Researcher: The target is a bacterial plasmid stabilization system protein: MAKKPAVKFTANFERNLEDIELFLTEEEAPQAFDGLLDELLETVTPNLERFPEMGRPFLARQPRSVETINALATLSAKLSALTQDMDALREYVLKDYLLLYALTGGTIYLLAIRHQRQLSFDFEGHWGR

The starting design is a 63-residue minibinder: MRRSSRAAREFLERVRRSVEEGEEALRRGDPEFYLIFRLDELFASLEIFIELLIVYGLERFRR

The two are predicted to dock like this:
């Protein structure tokens, strides 16, 4: 009997949502947060329940720079210490957000979500030390 | 200020419930959930997330 996968969430994903709400408030667009939550409940979750492999494998990208190649190798090494299934980590792309999820044991775990402009800001903050 | 959308409240409650279930599974020592906990820690790390930004931000969000 075919069974739809459960969609679950992690503590990091919850914290990421809180960070997005703060970010959107600072960008004077707090009403966009309700729109994101509506989309996550009514579109993203049902899509993943129906098509759990619809996201692209995150590690299947072809990096084009030395920095990107090194970052992917580091991530691959850390993931291989945790699991043999390197294709379990997938991305789901929304207009303004990137979601990362794992599909394992018939369950989907949403691990992270970031706003695309938030990603650029965090990158600059890290390197501006 | 409160979020007031019915769908928004429903989704956040679902997220909260899922996190609580995971915390209990970790306390029980559920070996399958241990992998998920380690993945969660990995993505909570700023170092790893910055490396993901290098892969995705430079290639995807430059348009």
């Amino acid at each position: 009997m075919a069974k739809k996968p459960a969609v679950k969430f992690t503590a990091n994903f919850e914290r990421n949502l809180e960070d997005i709400e703060l970010f959107l408030t600072e960008e004077e667009a707090p009403q966009a947060f309700d729109g994101l939550l509506d989309e996550l409940l009514e579109t993203v979750t049902p899509n993943l329940e129906r098509f759990p492999e619809m996201g692209r494998p995150f590690l299947a990208r072809q990096p084009r720079s030395v920095e990107t190649i090194n970052a992917l190798a580091t991530l691959s090494a850390k993931l291989s210490a945790l699991t043999q299934d390197m294709d379990a980590l997938r991305e789901y792309v929304l207009k303004d957000y990137l979601l990362l999820y794992a599909l394992t044991g018939g369950t989907i775990y949403l691990l992270a979500i970031r706003h695309q402009r938030q990603l650029s800001f965090d990158f600059e903050g890290h390197w501006g030390r | 200020m409160r979020r007031s959308s019915r769908a928004a409240r429903e989704f956040l409650e679902r997220v909260r419930r899922s996190v609580e279930e995971g915390e209990e599974a970790l306390r029980r020592g559920d070996p399958e959930f241990y992998l998920i906990f380690r993945l969660d820690e990995l993505f909570a790390s700023l170092e790893i997330f910055i490396e993901l930004l290098i892969v995705y931000g430079l290639e995807r969000f430059r348009r």

How does it sit?

Modeller: All structures and binding outcomes here are computed, and none is confirmed by measurement. The binder's first helix lies against target Phe9, Leu37 and Leu41. Its second covers target Leu82, Tyr109 and Leu111, and its third reaches target Phe58, Ala71 and Leu119.

Researcher: Take Arg38 to Asn, Ile54 to Leu and Phe61 to Met. The originals touch target Leu82, the Glu67/Ala71/Phe123 patch and Gln116, respectively. Which is predicted to bind more tightly, variant or starting design?

Modeller: Neither; they look equivalent, so the start remains the parent sequence. Asn38 keeps target Leu82, Leu54 retains only Phe123, and Met61 grazes Val93. The lost contacts seem dispensable here.

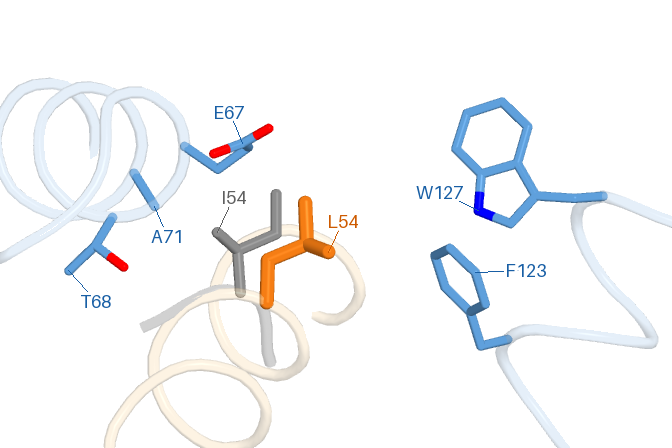
Ile54 to Leu, with the old side chain gray, the new orange, and target residues including Glu67, Ala71 and Phe123 blue. Dashes in these pictures mark polar contacts in a single prediction; the text counts only contacts that most of the models share.

Researcher: In the third helix, Leu46 has no stable partner and Arg60 sits near target Arg56. Is Leu46 to Tyr with Arg60 to Met a gain, a loss or neutral?

Modeller: A predicted gain, and this becomes the parent sequence. Tyr46 also finds no lasting partner, while Met60 rests against target Gln116. Relieving repulsion between positive charges may help, though neither change is isolated.

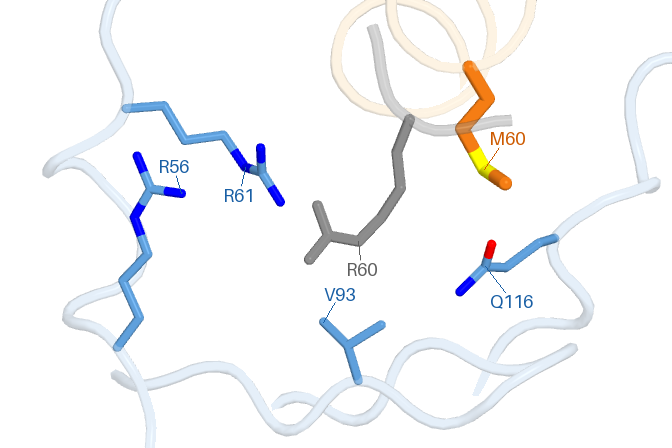
Arg60 to Met, with target Arg56 and Gln116.

Researcher: In the second helix, Glu32 grazes target Thr104 and Gly105, Leu35 touches Leu82 and Thr83, and Ala44 touches Asn12. Will Glu32 to His, Leu35 to Met and Ala44 to Tyr bind worse?

Modeller: Yes, worse in the prediction. His32 hydrogen-bonds to target Tyr109, Met35 moves to Thr104, and Tyr44 meets Arg15. These may not repay the lost packing around target Leu82.

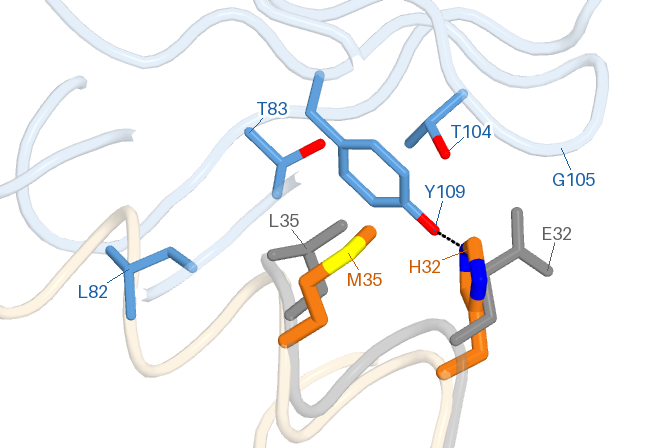
Leu35 to Met and Glu32 to His, with target Leu82, Thr104 and Tyr109.

Researcher: Phe11 nestles among target Phe9, Leu37, Leu40 and Leu41, while Asp40 hydrogen-bonds to target Thr10 and the Asn12 backbone. Does Phe11 to Leu with Asp40 to Ala affect binding?

Modeller: Not really; it is computed as neutral. Leu11 keeps those partners, suggesting the greasy patch needs no aromatic ring. Ala40 gives up the hydrogen bonds.

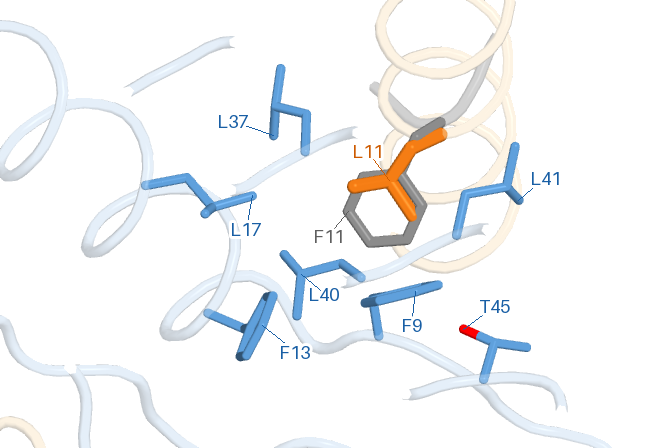
Phe11 to Leu, with target Phe9, Leu37 and Leu41.

Researcher: Combine Asp40 to Ala with Glu47 to Asp and Phe49 to Ile. In the third helix, Glu47 forms a salt bridge with target Lys78, and Phe49 touches Arg114. Does the variant or the parent sequence bind more tightly?

Modeller: They are predicted to be equivalent. Ala40 touches target Thr10, while the smaller Asp47 and Ile49 hardly reach the old partners, which appear nonessential.

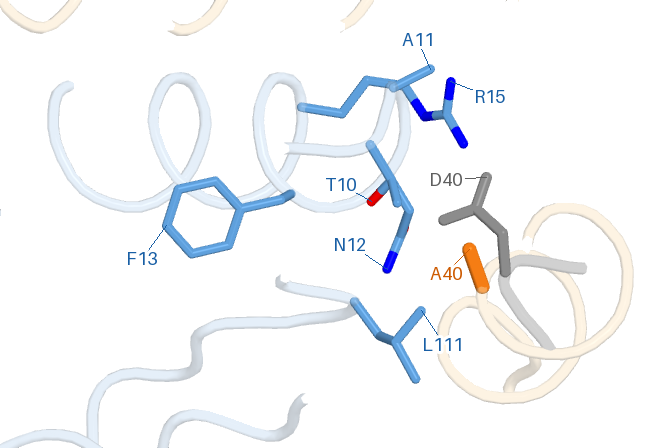
Asp40 to Ala, with target Thr10 and Asn12.

Researcher: Arg14, in the first helix, touches target Phe9, bonds to the Val7 backbone and pairs with Glu49. Glu32 grazes target Thr104, and Phe43 sits among target Leu79, Leu89, Leu100 and Leu111. How would you label Arg14 to Leu, Glu32 to Val and Phe43 to Tyr?

Modeller: A predicted loss. Leu14 and Val32 make only glancing contact, and Tyr43 meets target Asn12, Leu100 and Ala112. A hydroxyl may suit the leucine cluster poorly, but the other changes could contribute.

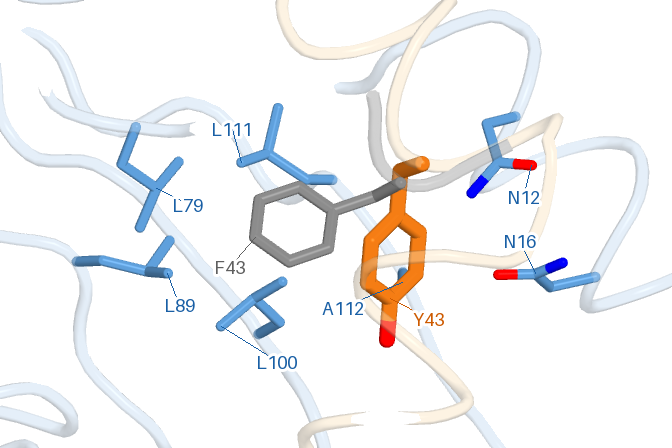
Phe43 to Tyr, with target Asn12, Leu100 and Leu111.

Researcher: Val15 lies against target Phe9 and Glu14, and binder Phe33 against target Tyr109. Will Val15 to Tyr with Phe33 to Met bind worse?

Modeller: Yes, far worse, as modelled. Met33 keeps its partner. Tyr15 touches target Val7 and Phe9, while binder Arg14 loses its contacts, so the large ring may crowd its neighbour.

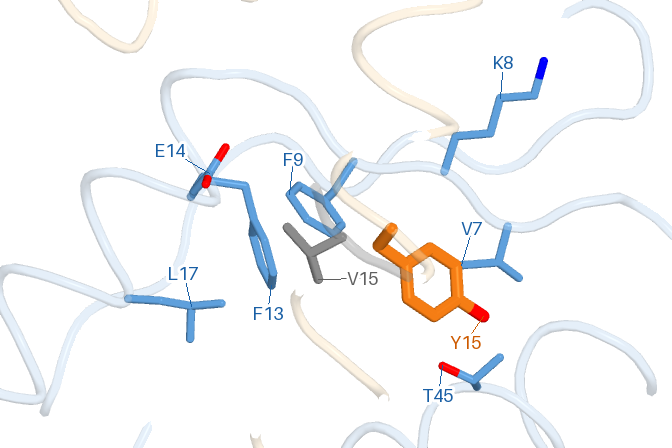
Val15 to Tyr, with target Val7, Phe9 and Glu14.

Researcher: Glu51 rests on target Ala71, Thr74 and Leu75, and Asp40 bonds to Thr10 and Asn12. Does Glu51 to Gln with Asp40 to Ala do anything?

Modeller: Predicted binding is about the same. Ala40 touches target Thr10, and Gln51 keeps the same partners, so the charge at 51 seems unnecessary.

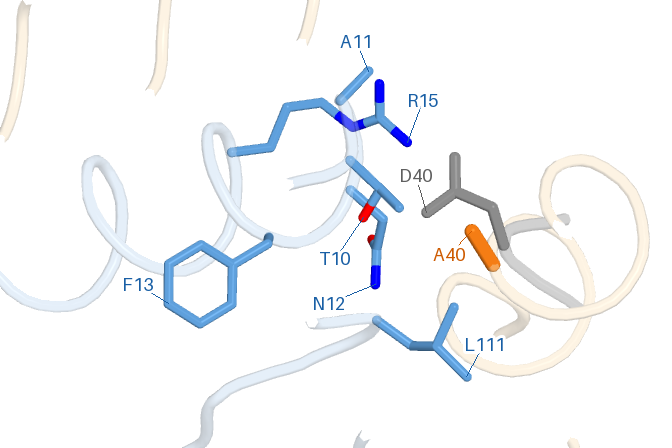
Asp40 to Ala, with target Thr10, Ala11 and Asn12.

Researcher: Near the binder's end, Leu58 touches target Glu67 and Phe123, while Arg62 has no regular partner. Compare Leu58 to Glu plus Arg62 to Phe with the parent sequence.

Modeller: Neither is expected to bind more tightly. Glu58 hydrogen-bonds to target Arg64, Ser65 and Thr68, and Phe62 meets Arg64. The cost of stripping water from glutamate may offset those bonds.

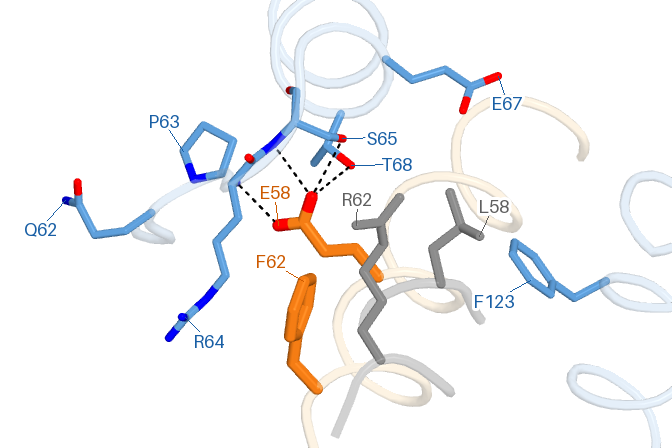
Leu58 to Glu and Arg62 to Phe, with target Arg64, Ser65 and Thr68.

Researcher: Ser18 touches target Lys8 and hydrogen-bonds to the Phe9 backbone; Ile54 touches target Glu67 and Ala71. Is Ser18 to Ala with Ile54 to Tyr a gain, a loss or neutral?

Modeller: A large predicted loss. Ala18 cannot make that bond, and binder Arg14 loses its contacts too. Tyr54 leaves target Ala71 for Phe123 and Trp127. A loosened first helix is plausible, though tyrosine's bulk could also matter.

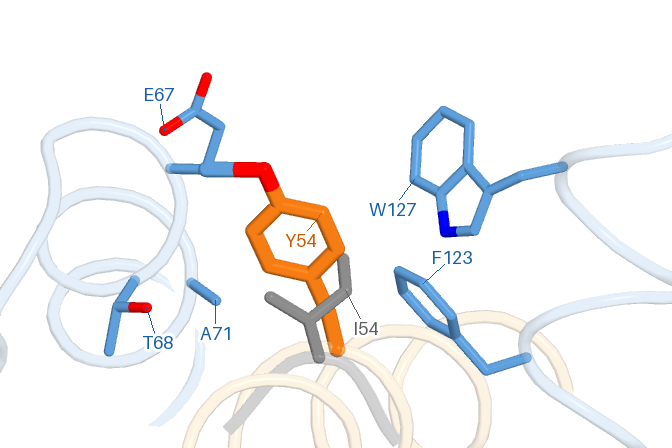
Ile54 to Tyr, with target Glu67, Phe123 and Trp127.

Researcher: Glu51 and Val55 face the target helix spanning Ala71 to Leu75. Will Glu51 to Ile with Val55 to Leu bind worse?

Modeller: No, about equally in the prediction. Ile51 keeps its partners, and Leu55 adds target Phe58 and Thr68. Packing lost elsewhere, around target Leu79, may cancel any benefit.

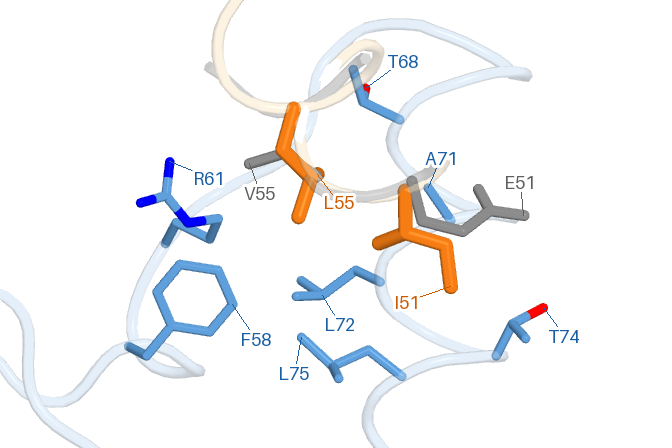
Val55 to Leu and Glu51 to Ile, with target Phe58, Ala71 and Leu75.

Researcher: Ser4, in the opening loop, hydrogen-bonds to target Asp34, as Asp40 does to Thr10 and Asn12. Does Ser4 to Tyr with Asp40 to Ala alter binding?

Modeller: Not appreciably, as computed. Tyr4 bonds to target Glu21 and lies against target Phe33, while Ala40 keeps only Thr10 packing. The contacts don't explain why the ring brings no gain.

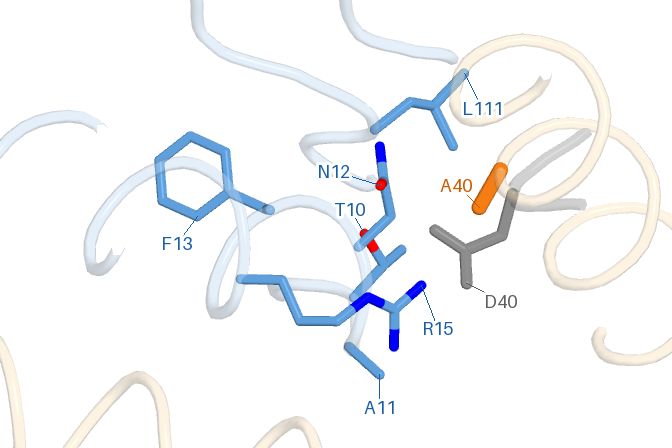
Asp40 to Ala, with target Thr10, Asn12 and Phe13.

Researcher: Pair just Asp40 to Ala, beside target Thr10 and Asn12, with Phe49 to Ile, beside target Arg114. Which binds more tightly, this or the parent sequence?

Modeller: Their predicted binding looks equivalent. Ala40 stays against target Thr10, and Ile49 only brushes Leu119 and Asp122, again suggesting the ring at 49 contributes little.

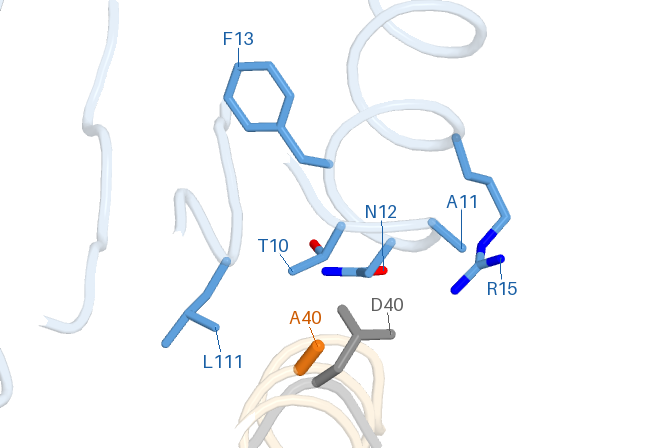
Asp40 to Ala, with target Thr10, Asn12 and Arg15.

Researcher: How would you label that same Asp40 to Ala change alongside Arg62 to Phe, at the unengaged tail?

Modeller: Neutral, by prediction. Ala40 retains target Thr10, and Phe62 finds no stable partner. A hydrophobic ring presumably offers little without a surface to cover.

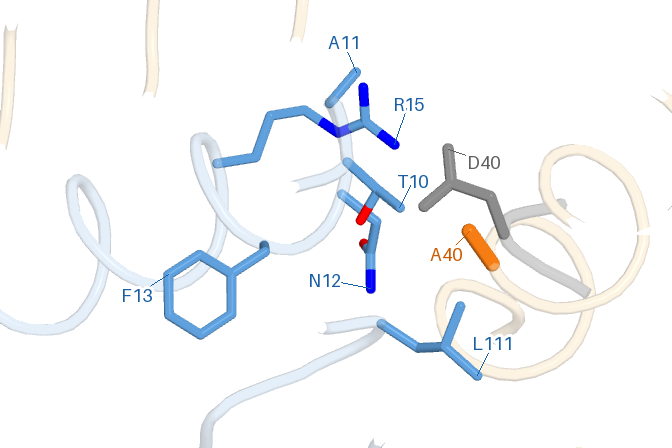
Asp40 to Ala, with target Thr10, Asn12 and Leu111.

Researcher: Arg14 engages target Val7, Phe9 and Glu49, and Arg38 leans on target Leu82. Will Arg14 to His with Arg38 to Ile bind worse?

Modeller: Yes, it is predicted to be far worse, and the binder shifts position. Ile38 keeps its partner, but His14 scarcely reaches target Val7 and Phe9. Histidine may lack the reach and flexibility this site needs.

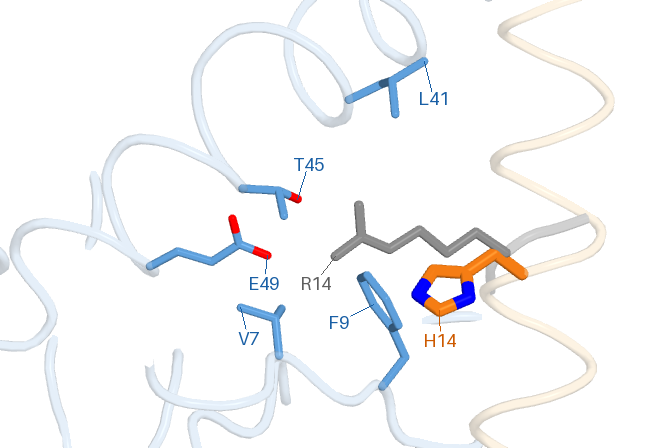
Arg14 to His, with target Val7, Phe9 and Glu49.

Researcher: Leu42, in the second helix, touches target Lys78, Leu79 and Leu82; Val55, in the third, touches Ala71 and Leu72. Does Leu42 to Phe with Val55 to Phe do anything?

Modeller: Yes, it strengthens predicted binding and becomes the parent sequence. Phe42 keeps the same partners, while Phe55 reaches target Leu59, Arg61 and Leu72. Larger rings probably fill this mostly hydrophobic surface better, though their shares cannot be separated.

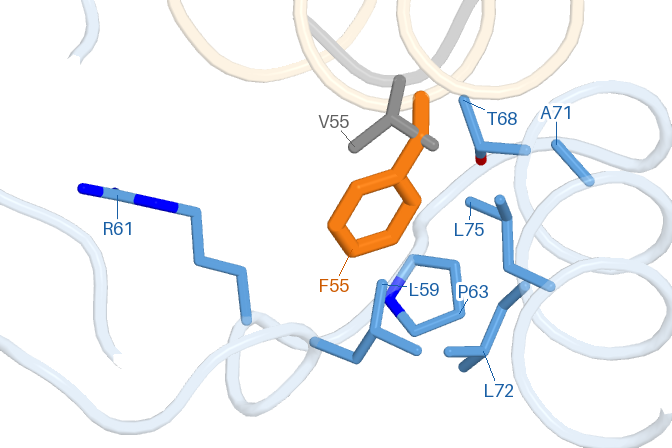
Val55 to Phe, with target Leu59, Arg61 and Leu72.

Researcher: Arg16 forms a salt bridge with target Glu14, and Phe42 covers that Leu79 patch. Which binds more tightly, Arg16 to Lys with Phe42 to Ile, or the parent sequence?

Modeller: The parent sequence, by a wide predicted margin. Lys16 hardly reaches target Glu14, and Ile42 loses Leu79. Both replacements preserve general chemistry, so reach and shape probably matter at one or both sites.

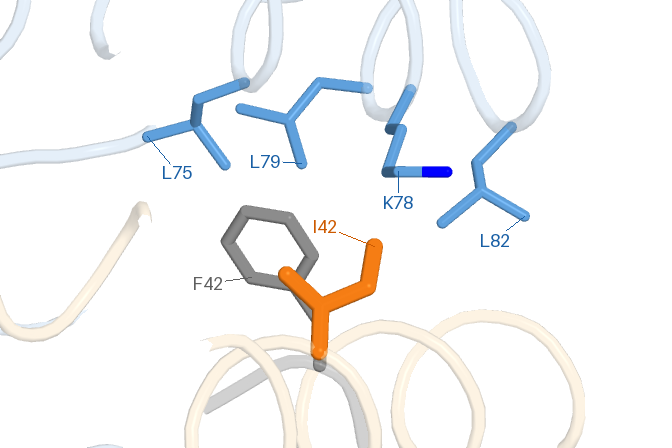
Phe42 to Ile, with target Lys78, Leu79 and Leu82.

Researcher: Ser4 now grazes target Asp34, Leu53 touches Leu119, Asp122 and Phe123, and Leu58 touches Thr68. Are Ser4 to Tyr, Leu53 to Val and Leu58 to Phe together a gain, a loss or neutral?

Modeller: A predicted gain, carried forward as the parent sequence. Tyr4 engages target Glu21 and Phe33, Val53 keeps Leu119, and binder Phe58 meets target Glu67 and Phe121. Added aromatic packing may explain it, although Tyr4 also appears in an earlier neutral variant.

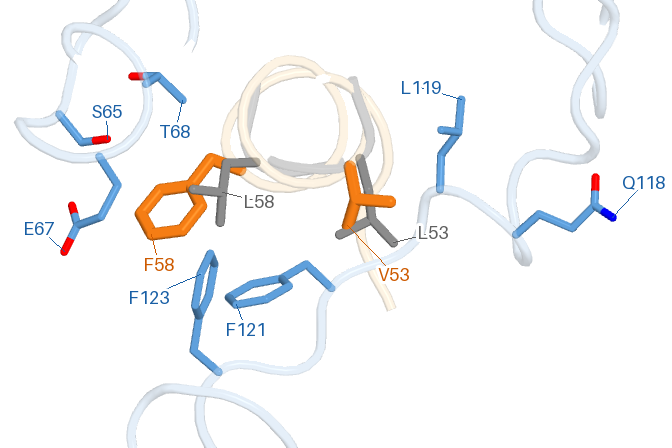
Leu53 to Val and Leu58 to Phe, with target Glu67, Leu119 and Phe121.

Researcher: Arg14 still engages target Phe9 and Glu49, and Ile54 touches target Glu67 and Ala71. Will Arg14 to Met with Ile54 to Arg bind worse?

Modeller: No, about equally as modelled, so the parent sequence stays. Met14 lies against target Phe9 and Leu41, and Arg54 forms a salt bridge with Glu67. Either packing suffices at 14, or the new bridge compensates for the old.

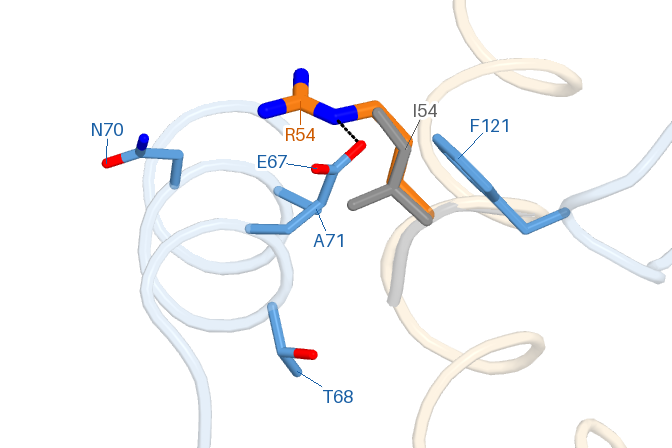
Ile54 to Arg, with target Glu67 and Ala71.

Researcher: Which design is best overall?

Modeller: The predictions favor this one: MRRYSRAAREFLERVRRSVEEGEEALRRGDPEFYLIFRLDEFFASYEIFIELVIFYGFEMFRR

It carries Ser4 to Tyr, Leu42 to Phe, Leu46 to Tyr, Leu53 to Val, Val55 to Phe, Leu58 to Phe and Arg60 to Met. It is predicted to bind far better than the start, with a confidently modelled interface.

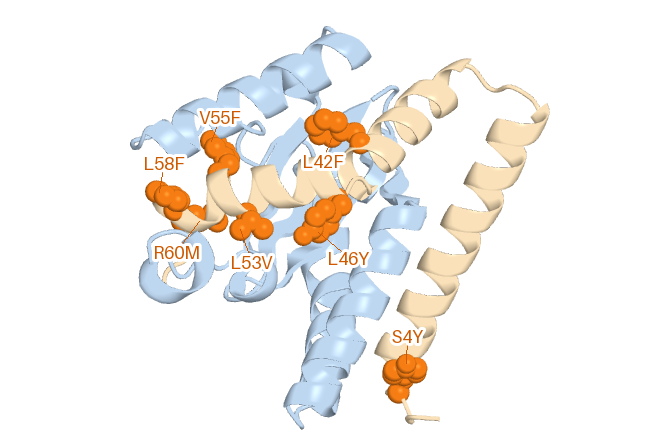
The final complex, with the target pale blue, the binder pale orange and side chains differing from the start as orange spheres.

Researcher: What does this target want from a binder?

Modeller: The predictions favor broad hydrophobic packing, though grouped changes make individual assignments tentative. That means phenylalanine at binder positions 42, 43 and 55, against the target's leucine-rich surface, perhaps with aromatics at 4 and 58 and an uncharged residue at 60.

Around target Phe9, they favor Phe or Leu at binder position 11, a long flexible side chain at 14, compact Val15, Arg16 reaching target Glu14, and Ser18 bonding to the target backbone. The binder's charges at 40, 47 and 51 and its ring at 49 look optional.

They argue most against variants carrying His14, Tyr15, Ala18 with Tyr54, or Lys16 with Ile42, and also disfavor the combinations containing Tyr43 or Tyr44. Extra hydrogen bonds alone do not ensure better predicted binding.